# Side-chain replacements in a minibinder for an ApeI dehydratase-like protein

The target is the ApeI dehydratase-like domain-containing protein of Magnetospirillum gryphiswaldense.

Target sequence: MIEPTLINSRAMDGGIALDLYLDPDLLWFQGHFPHLPLLPGVVQLDWALLLAGRHLGLAAQYTDRFQVKYKAGLFPGDQVTLVLRHDRAKGRLGFEYRRDGALCSNGSLAVAS

Starting minibinder: SLKEEIELLENFLKFVEMIEKKSPKIEYDEEKDEVTVTLTANAKKREYSKEEYEKKKKGYLLAFGSGSIEDYIDFLKKALEEMKEELKELEQQ

Predicted complex (target, then binder):
Amino acid sequence: MIEPTLINSRAMDGGIALDLYLDPDLLWFQGHFPHLPLLPGVVQLDWALLLAGRHLGLAAQYTDRFQVKYKAGLFPGDQVTLVLRHDRAKGRLGFEYRRDGALCSNGSLAVAS
Amino acid sequence: SLKEEIELLENFLKFVEMIEKKSPKIEYDEEKDEVTVTLTANAKKREYSKEEYEKKKKGYLLAFGSGSIEDYIDFLKKALEEMKEELKELEQQ
Repeated sequence: MIEPTLINSRAMDGGIALDLYLDPDLLWFQGHFPHLPLLPGVVQLDWALLLAGRHLGLAAQYTDRFQVKYKAGLFPGDQVTLVLRHDRAKGRLGFEYRRDGALCSNGSLAVAS
Repeated sequence: SLKEEIELLENFLKFVEMIEKKSPKIEYDEEKDEVTVTLTANAKKREYSKEEYEKKKKGYLLAFGSGSIEDYIDFLKKALEEMKEELKELEQQ
């Protein structure tokens, strides 16, 4: 299991909000952190690109231009909201991961439009 | 399906390998307990003091789930190998 469980989705101006469940059986919780299993920040980037492709129709290709801030960890069993916004004029995908309304991470990636 | 997961993981491994080659900037703000990871075309490797190295190490853990990108690449390769062996066994039924 390598993808989050989609619970719900809702359209937003310029984007979409996805409610996700982080199944404890995800591969990403079985790494080198036996005492603090957390979702790796780079997986959060990957999921943002993958889900933007599926839900925004973005032909997302991996990019070598991004910035991401990680403020709080995401853990097994968490329910989180991923907000995705595509700025077509600037060619950027913006994303936020939130838990209980609190910002856990956010960033933007250069993407082809 | 297991085939789709293998493809997704192969693409992700390529992404992590590209990040490793380009040496992202990793900054840890100790007061906010916050990590910023930036990749641009001009990223440069540099040597760090022991204190700077320890702060960067926490940034790697938060960003990659490992103490280094190289260790995380090794993890991904092992996971991918196991999934490919599982697929091979299923196809022999």

Every structure and every effect on binding described here is computed rather than measured.

## Step 1: F12V/L39I

With F12V/L39I, computed binding goes down sharply from that of the starting design, which remains the template, the best design so far. In the binder's first helix, F12 lies against target W28, V42, V43 and D46. Valine reaches only D46, although binder V16 picks up V42. In the binder's second strand, I39 keeps leucine's contacts with target D64 and F66, including the backbone hydrogen bond to F66. Lost hydrophobic coverage at position 12 is the more visible cost, but either replacement may contribute.

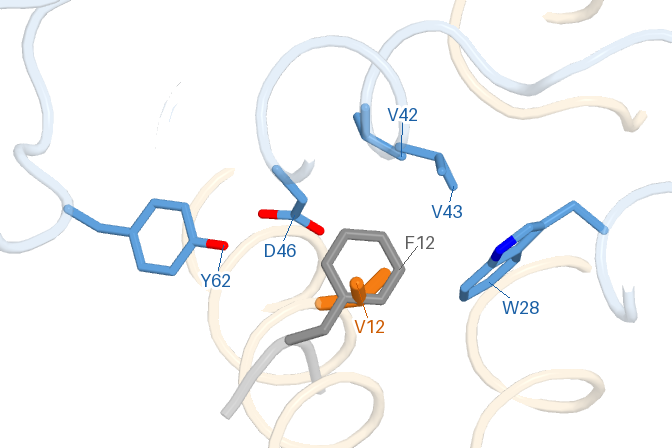
F12V among target W28, V42, V43 and D46, with the old side chain gray, the new one orange and target residues blue. Throughout, dashed lines are the polar contacts of just the one model drawn; the description keeps to bonds found in a majority of the models.

## Step 2: V35E/V37L

V35E/V37L ranks worse than the template. Both valines belong to the binder strand that pairs with a target strand, and both touch target Y70. The replacements preserve the backbone hydrogen bonds to target Y70 and V68, but neither rests against Y70, and L37 meets target F66 instead. Strand pairing appears to benefit from side chains that fit across it.

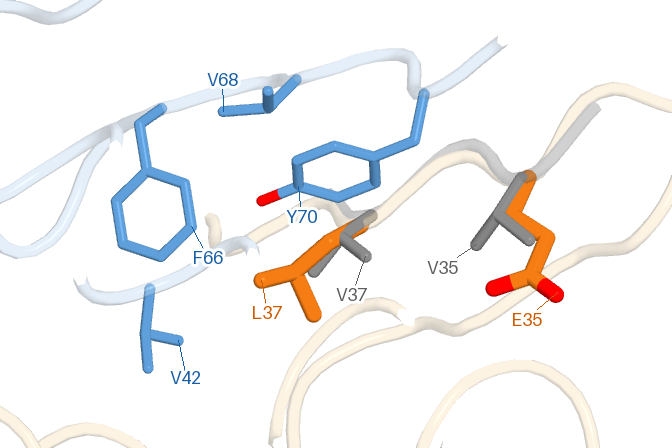
V35E and V37L beside target F66, V68 and Y70.

## Step 3: F12L/Y72F

Predicted binding is improved by F12L/Y72F, and this design becomes the template. Binder L12 retains target W28 and D46 but gives up V42 and V43. In the binder's third helix, F72 keeps tyrosine's contacts with target P40 and V42 and adds W28, which binder F75 now also touches. Removing the hydroxyl plausibly suits this nonpolar patch, though its effect cannot be separated from that of L12.

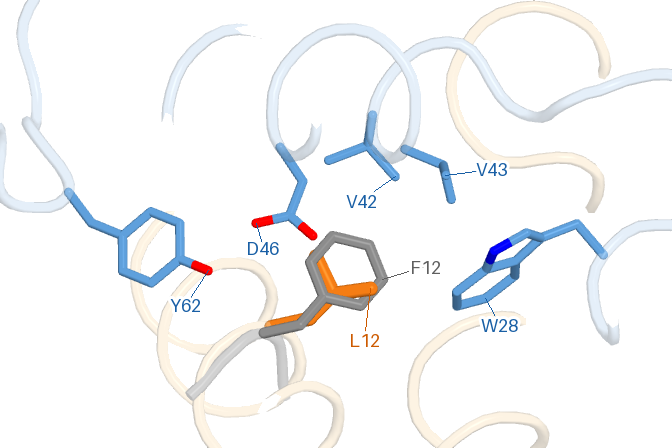
F12L with target W28, V42, V43 and D46.

## Step 4: L12A/L39Y

L12A/L39Y scores below the new template. Alanine at binder position 12 touches target W28 but no longer D46. Binder Y39 holds the backbone bond to target F66 while exchanging D64 for V68. Nearby, binder M18 loses target D64 and binder I19 loses target F66. The pair may leave one site underfilled while crowding another.

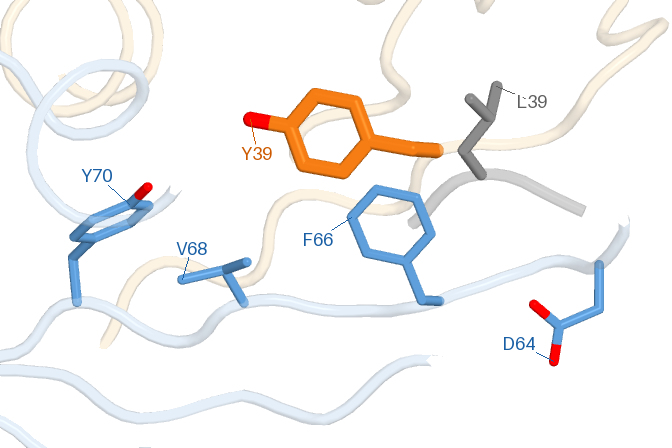
L39Y near target D64, F66, V68 and Y70.

## Step 5: I19W/L39Y

The I19W/L39Y variant is predicted to bind more weakly. Both aromatic rings inherit the old partners: target F66 for binder W19, and target D64 and F66 for binder Y39. Meanwhile binder L9 parts from target L27, and binder M18 from target D64. The added bulk finds no new partner and may disturb the seating of the first helix.

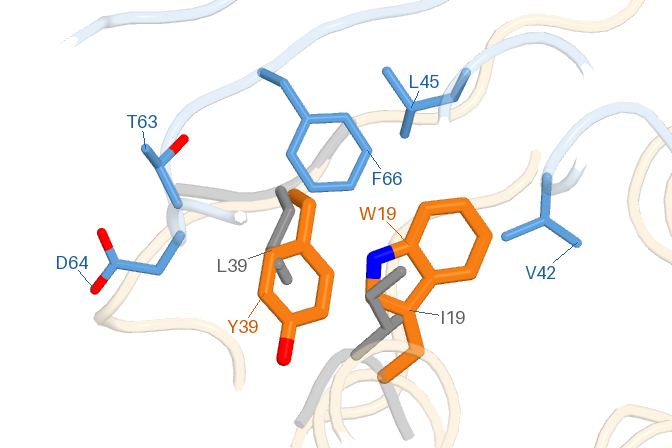
I19W and L39Y with target L45, T63, D64 and F66.

## Step 6: L12F/A41P

Computed binding goes up with L12F/A41P, and both replacements join F72 in the template. The restored binder F12 again covers target V42 and V43 as well as W28 and D46. In the loop after the binder's pairing strand, A41 has no lasting contact, whereas proline lies against target D64 and R65 and may also stiffen the loop. Both replacements extend the interface, so neither takes sole credit.

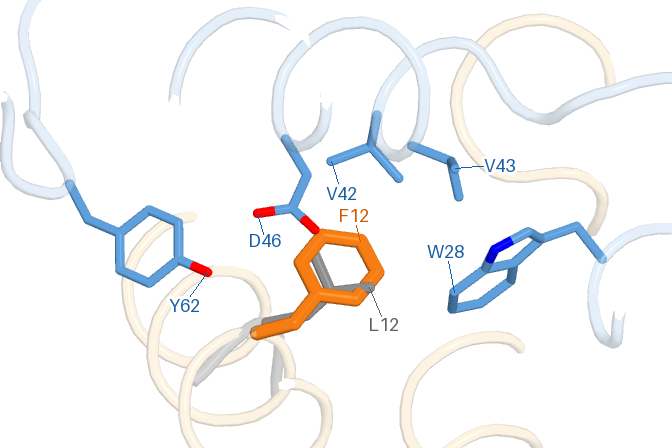
L12F amid target W28, V42, V43 and D46.

## Step 7: I19A/L39P

I19A/L39P ranks far worse. Binder A19 falls short of target F66. Binder P39 still touches target D64 and F66, but the backbone hydrogen bond disappears, as might be expected of a residue with no amide hydrogen. Binder P41 also comes away from target D64 and R65, suggesting that this end of the strand loosens.

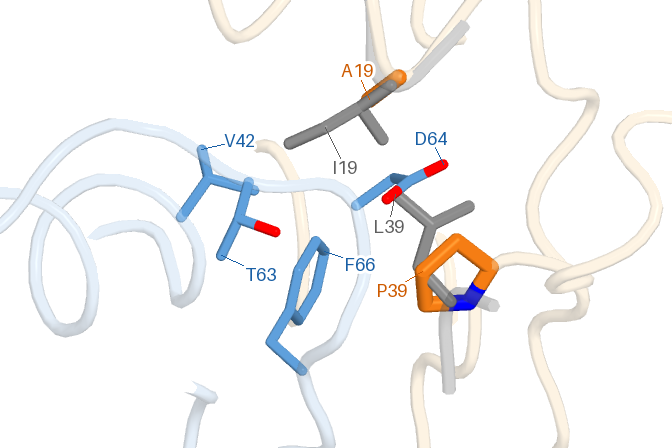
I19A and L39P beside target T63, D64 and F66.

## Step 8: L39R/P41W

Predicted binding is greatly reduced by L39R/P41W. Binder R39 forms a salt bridge with target D64 and a hydrogen bond to its backbone, but abandons both the packing and the backbone bond with target F66. Binder W41 has no steady partner, and binder T38 loses its hydrogen bond to target Q67. The new charge pair seems a poor exchange for an intact strand and loop.

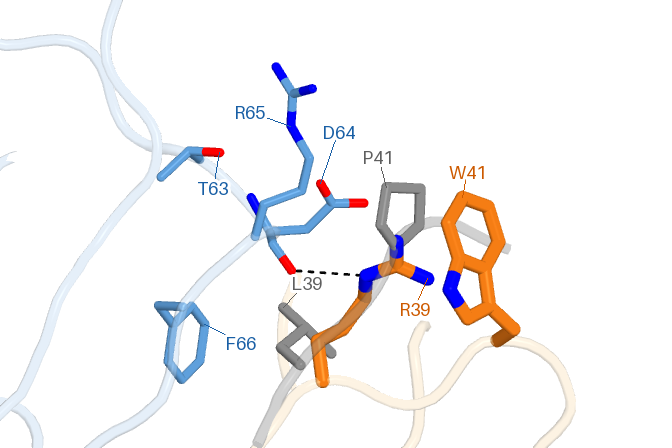
L39R and P41W along target T63, D64, R65 and F66.

## Step 9: L8Y/P41W

L8Y/P41W scores below the template. Binder Y8 keeps leucine's contact with target I2, adds L50 and forms a hydrogen bond to D46. Tryptophan at binder position 41 again forfeits target D64 and R65. That loss may outweigh the gains in the helix, and the value of Y8 alone remains unknown.

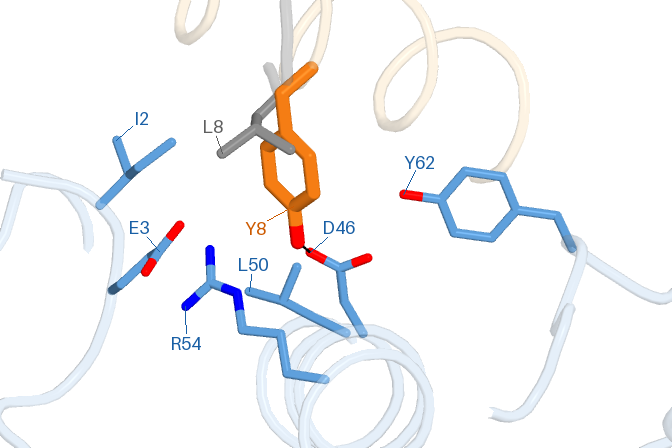
L8Y near target I2, D46 and L50.

## Step 10: F12Y/S66I

With F12Y/S66I, the design is predicted to bind much more weakly. Binder Y12 gains a hydrogen bond to target W47 but loses V42 and V43, while binder F15, K22 and F75 lose packing against target Y62, D64 and W28, respectively. Binder loop position 66 touches target F33 with either side chain. One reading is that accommodating the hydroxyl draws the ring out of its hydrophobic seat, though I66 may carry its own cost.

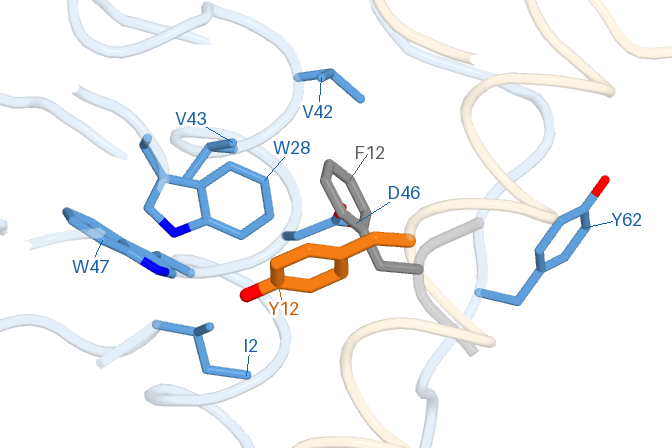
F12Y among target W28, V42, V43, D46 and W47.

## Step 11: F64W/F75Q

F64W/F75Q leaves predicted binding essentially unchanged, and the template stands. Binder W64 meets target V42 just as phenylalanine does. Binder Q75 keeps target H32 but trades L27 and W28 for F33 and P34. Elsewhere, binder L62 gains target Y70. These positions may be tolerant, or gains and losses may cancel.

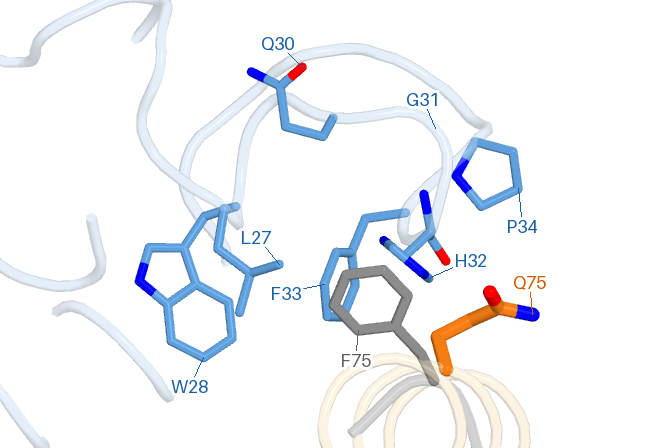
F75Q with target L27, W28, H32, F33 and P34.

## Step 12: P41K/E47S

P41K/E47S ranks about level with the template and is not carried forward. Binder K41 keeps contact with target R65 but not D64, and binder position 47 makes no steady contact before or after. Proline is thus dispensable, at least alongside S47.

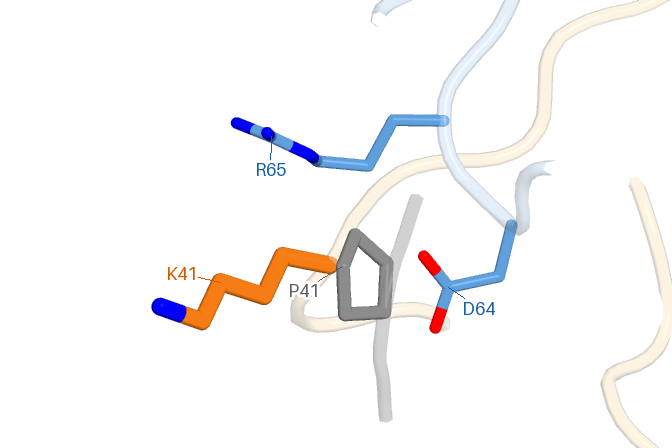
P41K next to target D64 and R65.

## Step 13: P41H/G67V

Computed binding goes down with P41H/G67V. Like lysine, histidine at binder position 41 retains only target R65, and binder position 67 has no lasting partner in either form. The contacts do not explain why this pair fares worse than the preceding one. Valine may strain a loop conformation that glycine adopts easily.

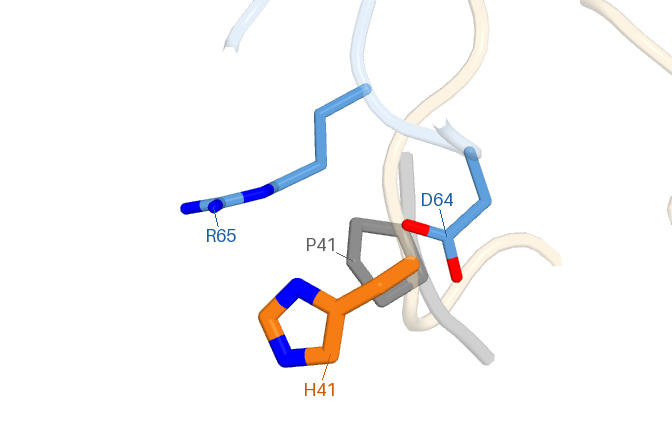
P41H beside target D64 and R65.

## Step 14: F72Y/F75A

The F72Y/F75A variant ranks worse. Binder Y72 touches target F33, P40 and V42 but loses W28. Binder A75 gives up target L27, W28 and H32 and meets only F33. Other residues of the third helix acquire target H32 and F33, so its contacts shift toward that loop, apparently without compensating for the loss at W28.

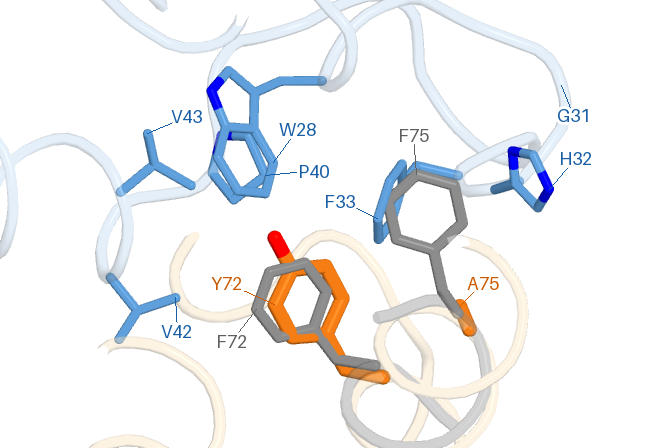
F72Y and F75A with target W28, H32, F33, P40 and V42.

## Step 15: G59A/L62M

The G59A/L62M variant is predicted to bind more tightly and becomes the template. In the binder's second helix, M62 preserves the contact with target L38 and the backbone hydrogen bond to target G41, and its longer, flexible side chain also reaches target Y70. Binder A59 makes no steady target contact, but alanine generally stabilizes a helix relative to glycine. Either effect, or both, could account for the gain.

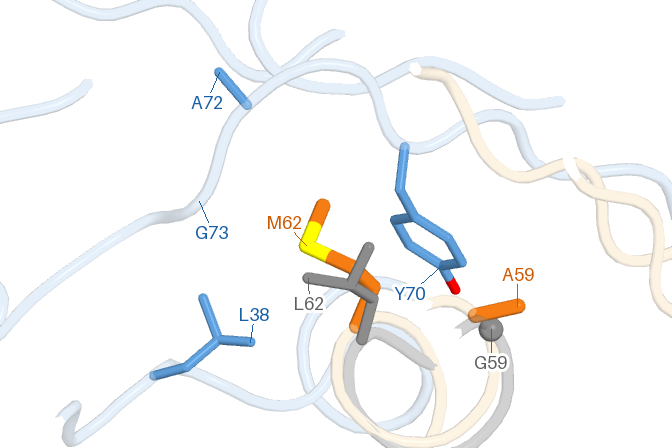
G59A and L62M with target L38, Y70, A72 and G73.

## Step 16: L39K/L76W

L39K/L76W scores far below the new template. Binder K39 keeps leucine's partners and backbone bond, and binder W76 adds target L27 to W28. The losses lie in the binder's first helix, where L9, F15 and K22 cease to rest against target L27, F66 and D64, respectively. A charge beside target F66, extra bulk beside target L27, or both may displace that helix.

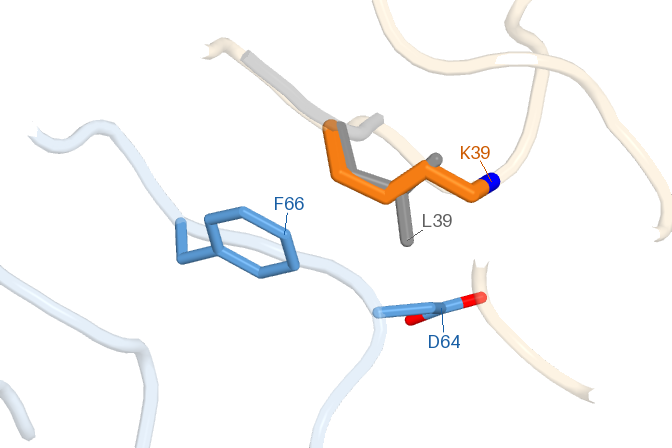
L39K against target D64 and F66.

## Step 17: F12R/K22N

Computed binding drops steeply with F12R/K22N. Binder R12 forms salt bridges with target E3 and D46 but leaves the hydrophobic group of W28, V42 and V43. Binder N22 loses lysine's salt bridge to target D64, and the start of the helix sheds contacts with target I2 and L27. As with R39, new charge pairs do not appear to repay what is given up.

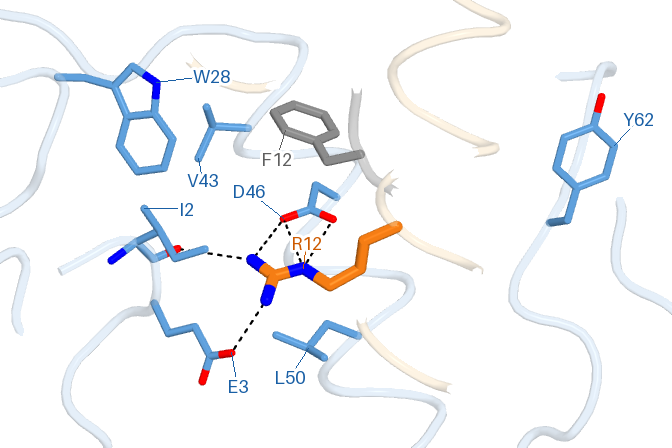
F12R among target E3, W28, V43, D46 and L50.

## Step 18: I19K/F72T

I19K/F72T ranks much worse than the template. Binder K19 makes none of isoleucine's contact with target F66. Binder T72 loses target W28, P40 and V42 and only grazes F33, while binder F75 also leaves target W28. The likely cause is the withdrawal of hydrophobic cover from both target F66 and W28.

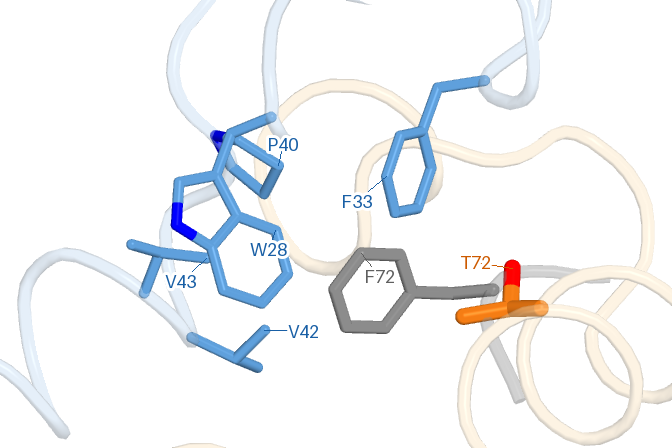
F72T near target W28, F33, P40 and V42.

## Step 19: L39I/P41A

Predicted binding is reduced by L39I/P41A. Binder I39 again reproduces leucine's contacts and backbone bond, while A41 loses target D64 and R65. This is consistent with a useful role for proline, although the branching of isoleucine close to the backbone may also fit less well.

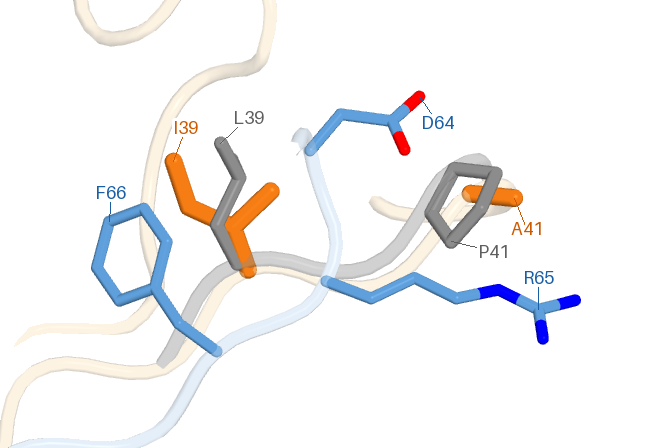
L39I and P41A alongside target D64, R65 and F66.

## The resulting design: A41P/G59A/L62M/Y72F

The best design is the template from step 15, which ranks far better than the starting design and has a confidently predicted interface. It carries Y72F from step 3, A41P from step 6 and G59A/L62M from step 15, with position 12 returned to phenylalanine.

Final minibinder: SLKEEIELLENFLKFVEMIEKKSPKIEYDEEKDEVTVTLTPNAKKREYSKEEYEKKKKAYLMAFGSGSIEDFIDFLKKALEEMKEELKELEQQ

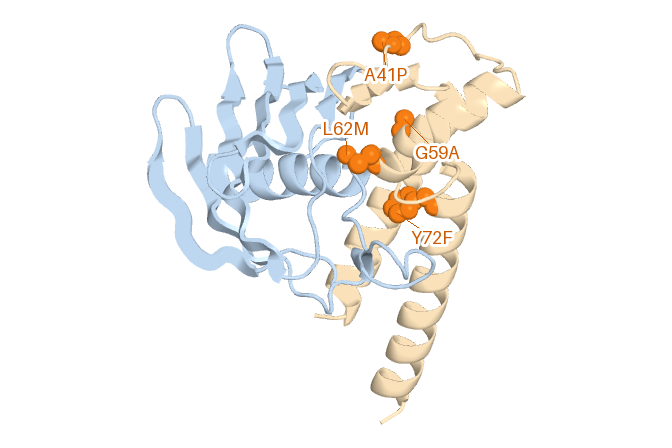
The final complex, with the target pale blue, the binder pale orange and the side chains that differ from the start as orange spheres.

## What the predictions favor

Because the replacements come in pairs, preferences at single positions are inferences. The predictions favor a framework of backbone hydrogen bonds surrounded by closely fitted nonpolar side chains. Binder V35, V37 and L39 pair with target Y70, V68 and F66, while the backbone of binder M62 and A63 engages target G41 and V42. The valines are best kept, and every variant that replaces binder L39 ranks lower, whether with isoleucine, tyrosine, proline, lysine or arginine.

Around target W28 and V42, the favored design has phenylalanine at binder positions 12 and 72, with leucine a workable alternative at 12. Binder F15 and I19 cover target F66, and binder K22 supplies a salt bridge to target D64. Proline suits binder loop position 41, where lysine also appears tolerable, and methionine at 62 is favored together with alanine at 59. Binder positions 64 and 75 show some latitude, accepting tryptophan and glutamine together.

The predictions disfavor small, hydroxyl-bearing or charged side chains at binder position 12, polar ones at 72, and alanine, lysine or tryptophan at 19. They also disfavor proline within the pairing strand, large rings at binder position 41, and new hydrogen bonds or salt bridges obtained at the expense of hydrophobic packing or backbone pairing.